# Shaping a nanobody against a lipocalin-like protein

Our target was a lipocalin-like domain-containing protein from Alphaproteobacteria: MLLISAQGHADPGPGGPFHGLSGHWSGAGTITMANGATARIRCKATYAVNATGKSVQQTLRCASDSYRLEINSNVISEGGSLSGSWAEATRGVSGNISGRASGAEIVANVAGGGFTARLDVRIQGERQSVTIRPQGGTDVTAVSIALRKG

The nanobody began with this sequence: EVQLVESGGGVVQPGGSLRLSCAASGFTISTYPMYWYRQAAGIERELIAYITFLGSTKYVDSVKGRFTISRDNSENTMYLQMNSLRAEDTGLYYCAREKYLSLFDLRPPQEQLHWGQGTLVTVSS

Predicted starting complex, target first:
Amino acid sequence: MLLISAQGHADPGPGGPFHGLSGHWSGAGTITMANGATARIRCKATYAVNATGKSVQQTLRCASDSYRLEINSNVISEGGSLSGSWAEATRGVSGNISGRASGAEIVANVAGGGFTARLDVRIQGERQSVTIRPQGGTDVTAVSIALRKG
Amino acid sequence: EVQLVESGGGVVQPGGSLRLSCAASGFTISTYPMYWYRQAAGIERELIAYITFLGSTKYVDSVKGRFTISRDNSENTMYLQMNSLRAEDTGLYYCAREKYLSLFDLRPPQEQLHWGQGTLVTVSS
């Protein structure tokens, strides 16, 4: 029944909302702190997308001389509504994902372990931008990542 | 090489005070969150206080109001001022720094910390 709803509505792109993500991506980002200080990070992302484009497994690894972040997530789309889970390896924190995919944009909330954040992903061909806006419990106010396929 | 050396431990009577020092080398102390842990005999190390790299201080309830964490960036040293000491404060006191920073304002697992050697505090009458 939910698959029929997905087929009967304007879905993001052919093959489901995650179709264009499949593969390996790399790039750089900026962490912004509450006092305005910034730090650069380099990131690699891998996406395994199922045949319908409605299920994705993601690995995101970002690092600098001082920072490390390793996130694994699993997300399902039904009718553009997103649900899933995430886990971060360096702190052993995990939680849930909820959100929406519409066109080339994914907007989600992530929560777990006392952490909450708004996530925005935009996909344009072989370019992807990721913005993470923590909503409290951290000195970080924003993370902005620009990725390219390859 | 990252090194942390604690000092200032000793024997003190209940109600007394001590100031512990954590001298850091191999990194600039203000660029990392810094932690104080203590370990009583037969118990795992427990977090008692920390200072964020922005300078905010946090304490567990059992020491709040009695202990004060601070740092002197010119000496690359963190301090723990302990007042109104109690018998249950007896133990080895460690300073620690996380091996790498995270986006999460959560303490790292103990295996992700650089540890000092510890300084002994004994509170006895």
């Amino acid at each position: 029944m939910l698959l029929i709803s997905a087929q009967g509505h304007a879905d993001p792109g052919p093959g489901g909302p995650f179709h264009g993500l499949s593969g390996h991506w790399s790039g750089a980002g900026t962490i912004t702190m509450a006092n305005g200080a910034t730090a650069r990070i380099r990131c690699k992302a891998t996406y395994a997308v199922n045949a319908t484009g409605k299920s994705v497994q993601q690995t995101l690894r970002c690092a600098s001389d001082s920072y490390r972040l390793e996130i694994n997530s699993n997300v399902i789309s039904e009718g553009g509504s997103l649900s899933g889970s995430w886990a971060e390896a360096t702190r052993g924190v995990s939680g849930n994902i909820s959100g929406r995919a519409s066109g080339a944009e994914i907007v989600a909330n992530v929560a777990g372990g006392g952490f909450t954040a708004r996530l925005d992903v935009r996909i344009q061909g072989e370019r992807q931008s990721v913005t993470i806006r923590p909503q409290g419990g951290t000195d970080v106010t924003a993370v902005s990542i620009a990725l390219r396929k390859g | 090489e990252v090194q942390l050396v604690e000092s200032g431990g000793g024997v003190v009577q209940p109600g007394g005070s001590l100031r512990l020092s954590c001298a850091a080398s191999g990194f600039t102390i203000s660029t990392y969150p810094m932690y104080w842990y203590r370990q009583a005999a037969g118990i795992e190390r427990e977090l008692i206080a920390y200072i964020t790299f922005l300078g905010s201080t946090k304490y567990v309830d059992s020491v709040k109001g009695r202990f004060t964490i601070s740092r002197d960036n010119s000496e690359n040293t963190m301090y723990l001022q302990m007042n109104s000491l109690r018998a249950e404060d007896t133990g080895l006191y460690y300073c620690a720094r996380e091996k790498y920073l995270s986006l999460f304002d959560l303490r790292p697992p103990q295996e992700q910390l650089h540890w000092g050697q510890g300084t002994l505090v004994t509170v006895s009458s």

The site combined hydrophobic strand residues of the target, including M33, L69, W86, F115 and V143, with loops carrying S66, R91 and D139. The nanobody met it mainly through its CDR2 and CDR3 loops.

All structures and binding effects here are model predictions, and experiments might show something different. Numbering runs sequentially along each chain, without an antibody scheme, and residues belong to the binder unless I assign them to the target. Each design was built on, and compared with, the best so far, which I'll call the working design.

## The edge of CDR2

Let's begin with S56R, which gave a poorer predicted binder than the starting design. S56 had no lasting contact with the target, and the variant could not be placed reliably, so the contacts offered no explanation.

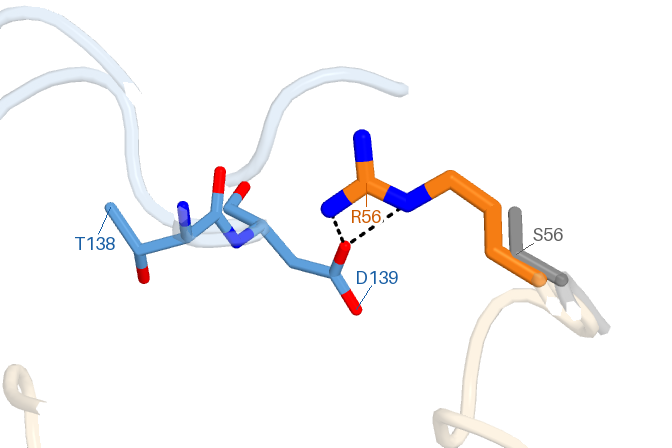
S56R is shown near target T138 and D139, with the old side chain in gray, the new one in orange and target residues in blue. The close-ups each come from a single predicted structure, whose polar contacts are dashed; the description keeps to bonds found in a majority of the models.

## The middle of CDR3

L101V was predicted to destabilize the complex. L101 had formed backbone-to-backbone hydrogen bonds with target S66 and R68 while resting against target S66 and Y67. Valine's placement was uncertain, but its shorter side chain may have lacked the reach for that packing.

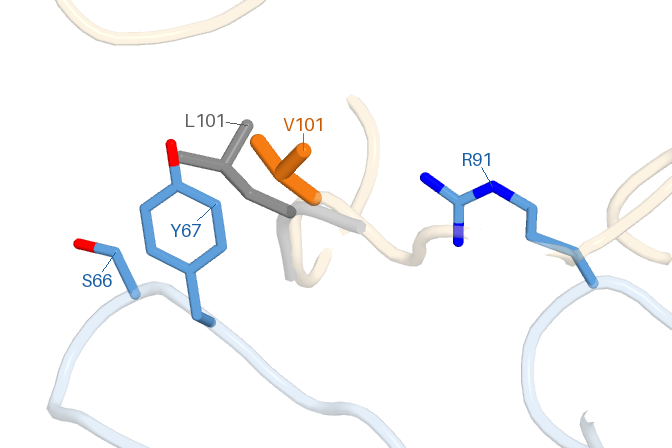
L101V is overlaid on the earlier pose beside target S66, Y67 and R91.

Next door, Y100I made a poorer predicted binder. The tyrosine had lain against target R68, and flat aromatic rings often pair well with arginine. Isoleucine offers no such face, a plausible cause, although the variant had no dependable pose.

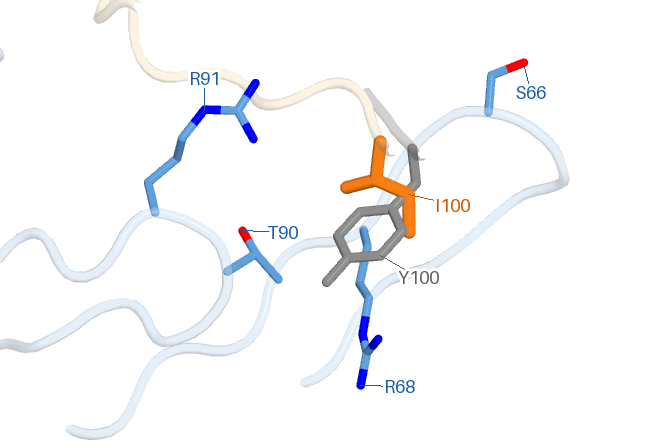
Y100I appears with target S66, R68, T90 and R91.

F104Y was predicted to destabilize the complex severely. F104 had nestled against target W86, E88 and F115. Tyrosine adds only a hydroxyl, so I would infer little tolerance for extra size or polarity here, though the new ring's position was unresolved.

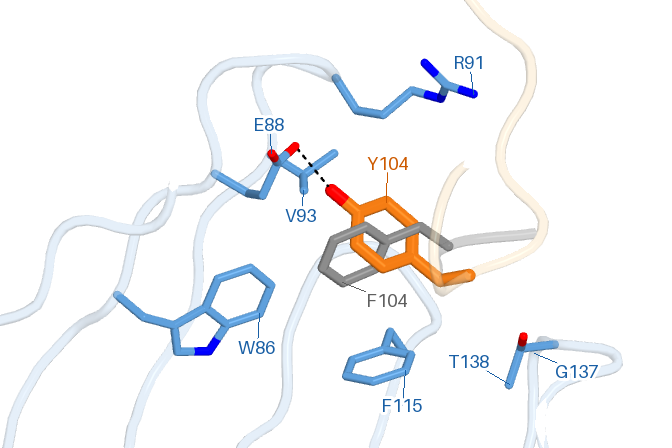
F104Y is drawn among target residues including W86, E88 and F115.

## Across both loops

The combination F53L/L103W/R107W was a poorer predicted binder. In CDR2, F53 had touched target M33. In CDR3, L103 had packed against target L69, V140 and V143, its backbone hydrogen-bonded to target T138, while R107 only grazed target R91. Tryptophan may have crowded position 103, but without a reliable pose or separate tests, no single mutation could be blamed.

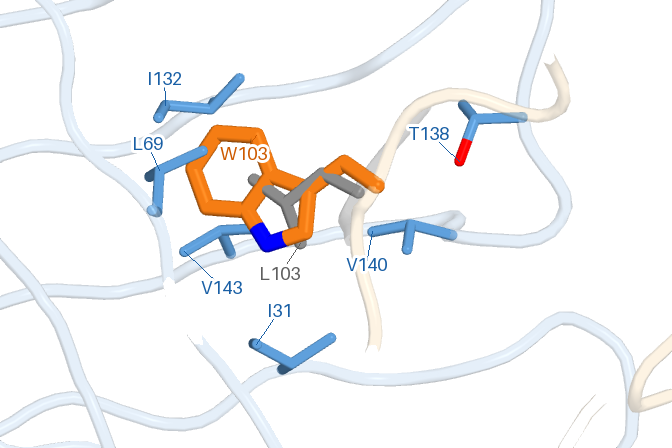
L103W is shown with target I31, L69, T138, V140 and V143.

The combination F53I/S56R/L106N was a far better predicted binder and became the working design. I53 kept the packing against target M33, and R56 formed a salt bridge to target D139. Where L106 had leaned on target V93, N106 lay against target R91, keeping its own backbone hydrogen bond and adding a bond to that arginine's backbone. Hydrogen bonds also appeared from T52 to target D139 and from the F104 backbone to target R91.

Remember that S56R alone had been unfavorable. Its effect may have depended on its companions, or they may have outweighed it, so the credit belonged to the set.

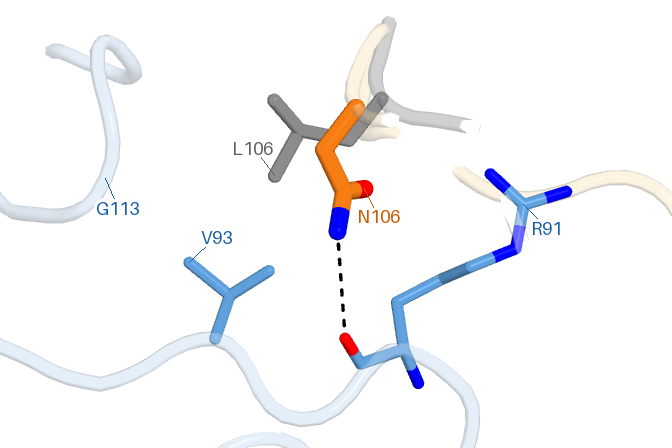
L106N appears beside target R91, V93 and G113.

## Around L54 and F104

In CDR2, L54R was predicted to destabilize the new complex. Leucine had covered target A34, N35 and D139. Arginine gained a salt bridge to target D139 but left target N35, while T52 lost its hydrogen bond, I53 lost target M33 and L103 lost target V143. Even with new Y100 contacts to target Y67 and R68, the bridge apparently could not compensate.

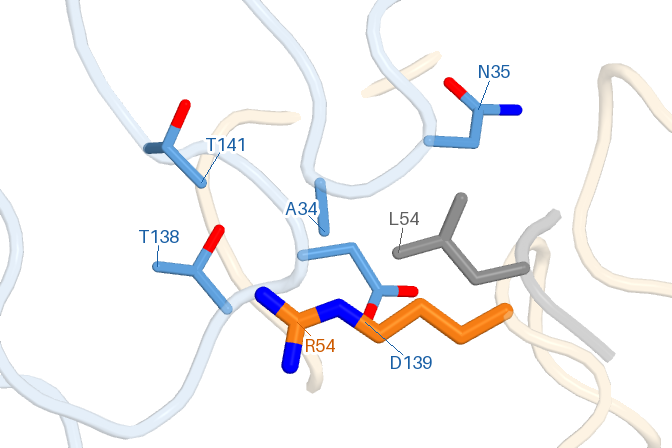
L54R is shown near target A34, N35 and D139.

F104E produced a far poorer predicted binder. In the working design, this CDR3 ring touched target W86, E88, R91, V93 and F115. No trustworthy pose emerged for glutamate, but removing the ring and bringing a negative charge near target E88 would probably be costly.

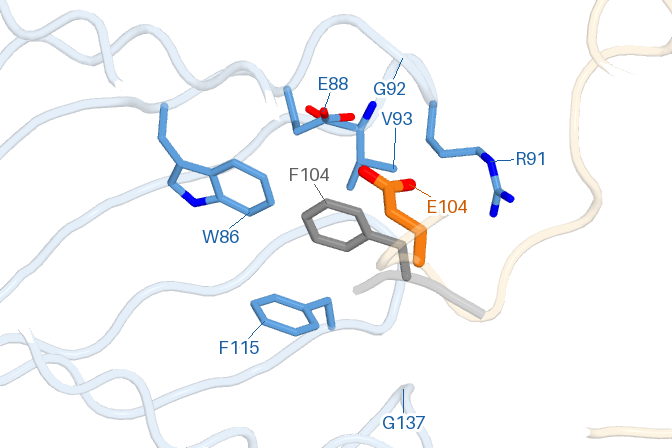
F104E is overlaid on the earlier pose among target W86, E88, R91, V93 and F115.

With L54Q, the nanobody was a poorer predicted binder. Glutamine still met target A34 and D139 but missed target N35, and I53 again parted from target M33. Those losses echoed arginine's, suggesting that leucine's nonpolar shape helped seat CDR2.

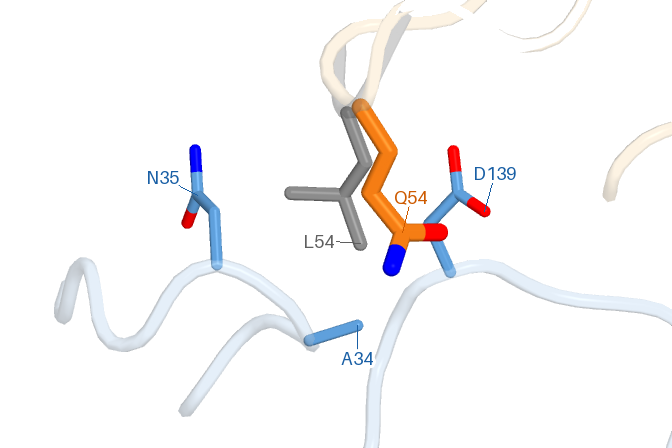
L54Q appears with target A34, N35 and D139.

## Beside the target's S66 and R91 loops

S102Q, in CDR3, was predicted to destabilize the complex. Glutamine preserved serine's packing against target R91 and added a hydrogen bond to target T90, while N106 gained one to target R91. These contacts did not explain the result, a reminder that extra hydrogen bonds need not improve a design.

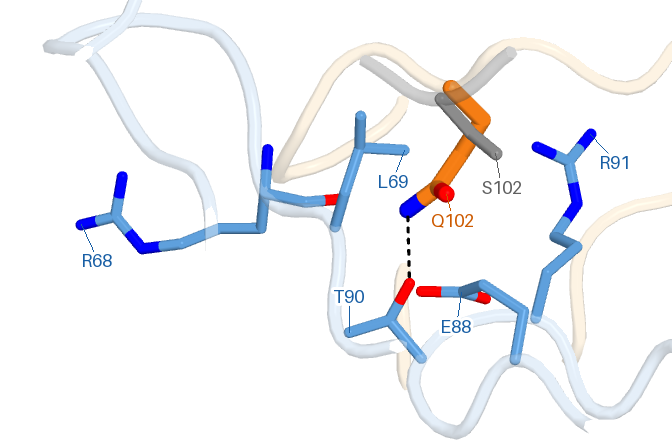
S102Q is drawn near target R68, E88, T90 and R91.

Over in CDR1, Y32N gave a poorer predicted binder. Tyrosine had only brushed target S66, and asparagine made no persistent contact. Elsewhere, the L54 backbone gained a hydrogen bond to target D139, and N106 stopped packing against target R91. The cost may therefore have been indirect.

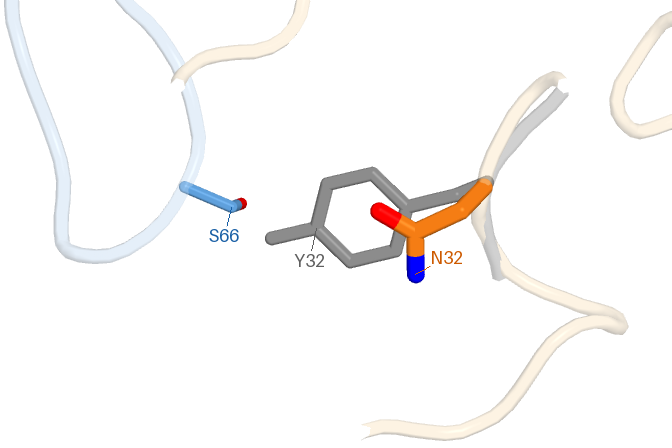
Y32N is shown beside target S66.

P109T left predicted binding essentially unchanged, and the working design kept its proline. This CDR3 residue had skimmed target T90 and R91, whereas threonine found no regular partner. F104's backbone hydrogen bond and P108's packing, both involving target R91, disappeared at little apparent cost.

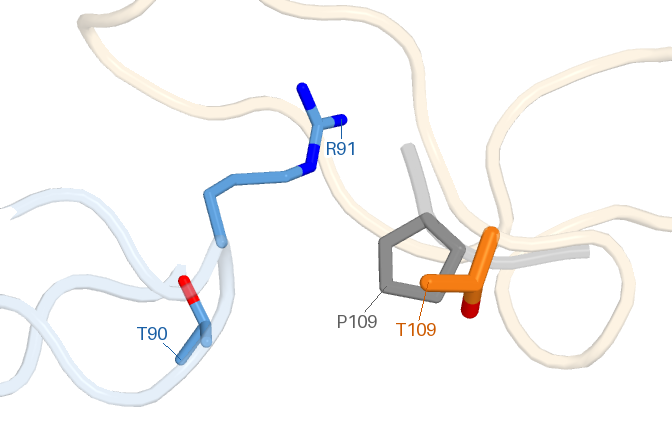
P109T appears near target T90 and R91.

## The hydrophobic patch and its surroundings

L103I was predicted to stabilize the complex and was carried forward. Isoleucine retained the packing against target L69, V140 and V143 and the backbone hydrogen bond to target T138, but gave up target I31. The L54 backbone gained a hydrogen bond to target D139, while D105 lost one to the backbone of target T138. Perhaps branching nearer the backbone suited the loop, though the contacts did not settle it.

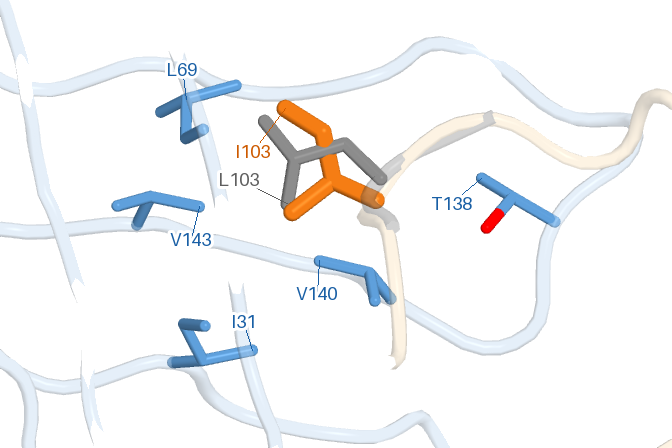
L103I is drawn among target I31, L69, T138, V140 and V143.

Further along CDR3, R107E made a better predicted binder and also joined the working design. Both side chains made only glancing contact with target R91. Reversing the charge may have eased repulsion from that arginine, without any salt bridge forming.

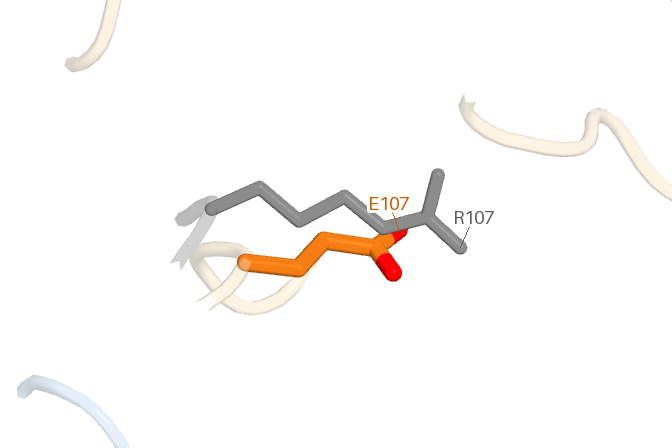
R107E is shown with no target residue close enough to draw.

I103F was predicted to destabilize the complex greatly. The ring reached target I31 and Y67 and kept target L69 and V143, but lost target V140, while R56 slipped off target T138. The backbone hydrogen bond survived, so I suspect a mismatch of shape: hydrophobicity alone did not seem sufficient.

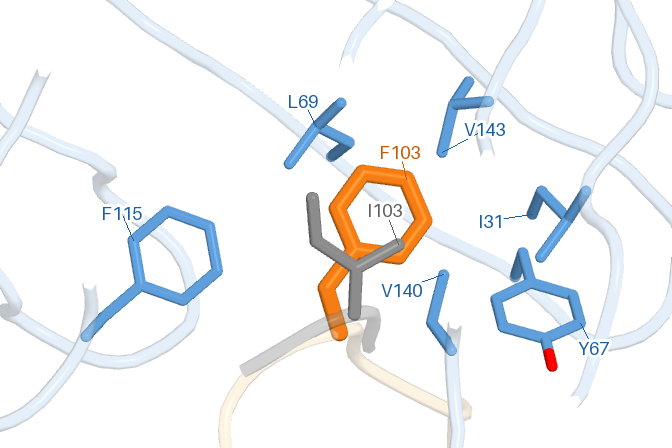
I103F appears among target I31, Y67, L69, V140 and V143.

## Toward the target's S66 and D139

L101E yielded a far poorer predicted binder. Glutamate still lay against target S66 and Y67 and even hydrogen-bonded to them. However, the backbone pairing with target R68 was lost, as was D105's packing against target T138. Taken with valine's result, this suggested that both leucine's length and its nonpolar character mattered.

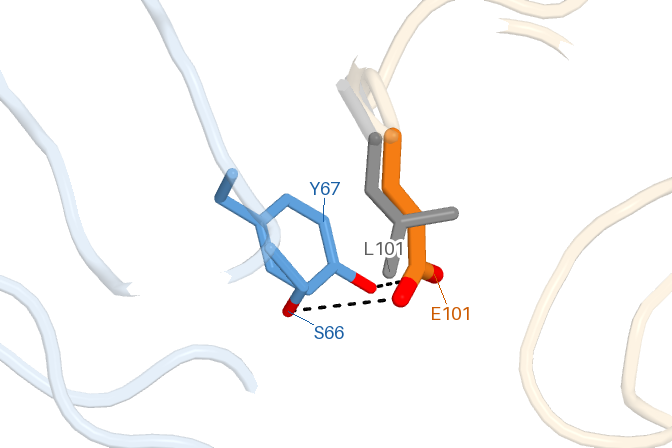
L101E is shown beside target S66 and Y67.

Back in CDR2, L54N was predicted to be strongly destabilizing. Asparagine kept the packing and backbone hydrogen bond with target D139 but touched neither target A34 nor N35. As with arginine and glutamine, I53 lost target M33, supporting the idea that leucine helped position its neighbor.

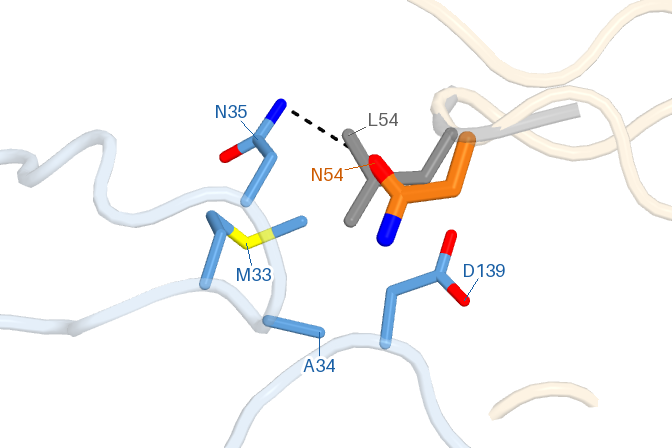
L54N is drawn with target M33, A34, N35 and D139.

The combination T52N/Y100Q/I103V was a much poorer predicted binder. T52 had hydrogen-bonded to target D139, Y100 had rested on target R68, and I103 had met target L69, V140 and V143. Any of these interactions could have suffered, but the pose was uncertain and the mutations' effects could not be separated.

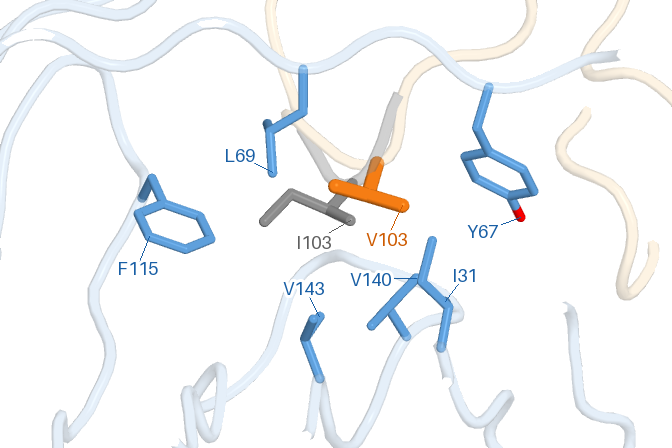
I103V is overlaid on the earlier pose near target L69, F115, V140 and V143.

## The whole interface

The best design overall carried F53I/S56R/L103I/L106N/R107E. It was a far better predicted binder than the start, with a confidently modelled interface.

Its sequence was: EVQLVESGGGVVQPGGSLRLSCAASGFTISTYPMYWYRQAAGIERELIAYITILGRTKYVDSVKGRFTISRDNSENTMYLQMNSLRAEDTGLYYCAREKYLSIFDNEPPQEQLHWGQGTLVTVSS

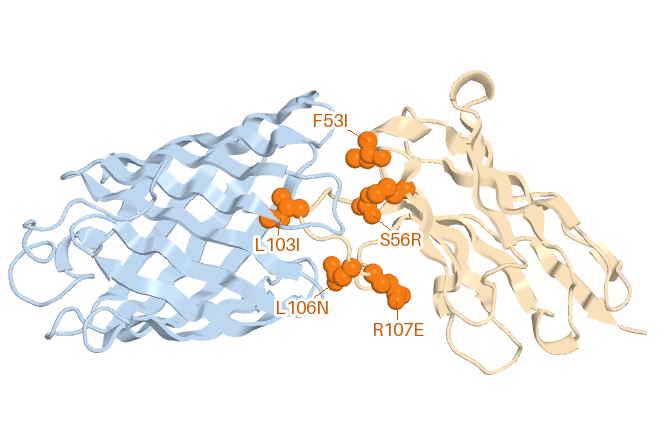
The whole complex is shown with the target in pale blue, the binder in pale orange and side chains that differ from the start as orange spheres.

So what did this target want? In CDR3, the predictions favored a closely fitted, largely hydrophobic stretch: Y100 against target R68, L101 along target S66 to R68, I103 on target L69, V140 and V143, and F104 against target W86 and F115. Around target R91, the favored design had a salt bridge from E98, a small serine at 102, hydrogen bonds from N106 and an acidic residue nearby at 107.

In CDR2, the predictions favored nonpolar I53 and L54 over target M33 to N35, with T52 and R56 as polar partners for target D139. Bear in mind that I53, R56 and N106 were supported only as a group.

The predictions argued against polar replacements at 54, isoleucine at 100, a shorter or charged side chain at 101, an aromatic ring at 103, and a hydroxyl or negative charge at 104. They also favored leaving Y32 and S102 alone. Where a new hydrogen bond or salt bridge came at the expense of existing packing, they generally favored keeping the packing.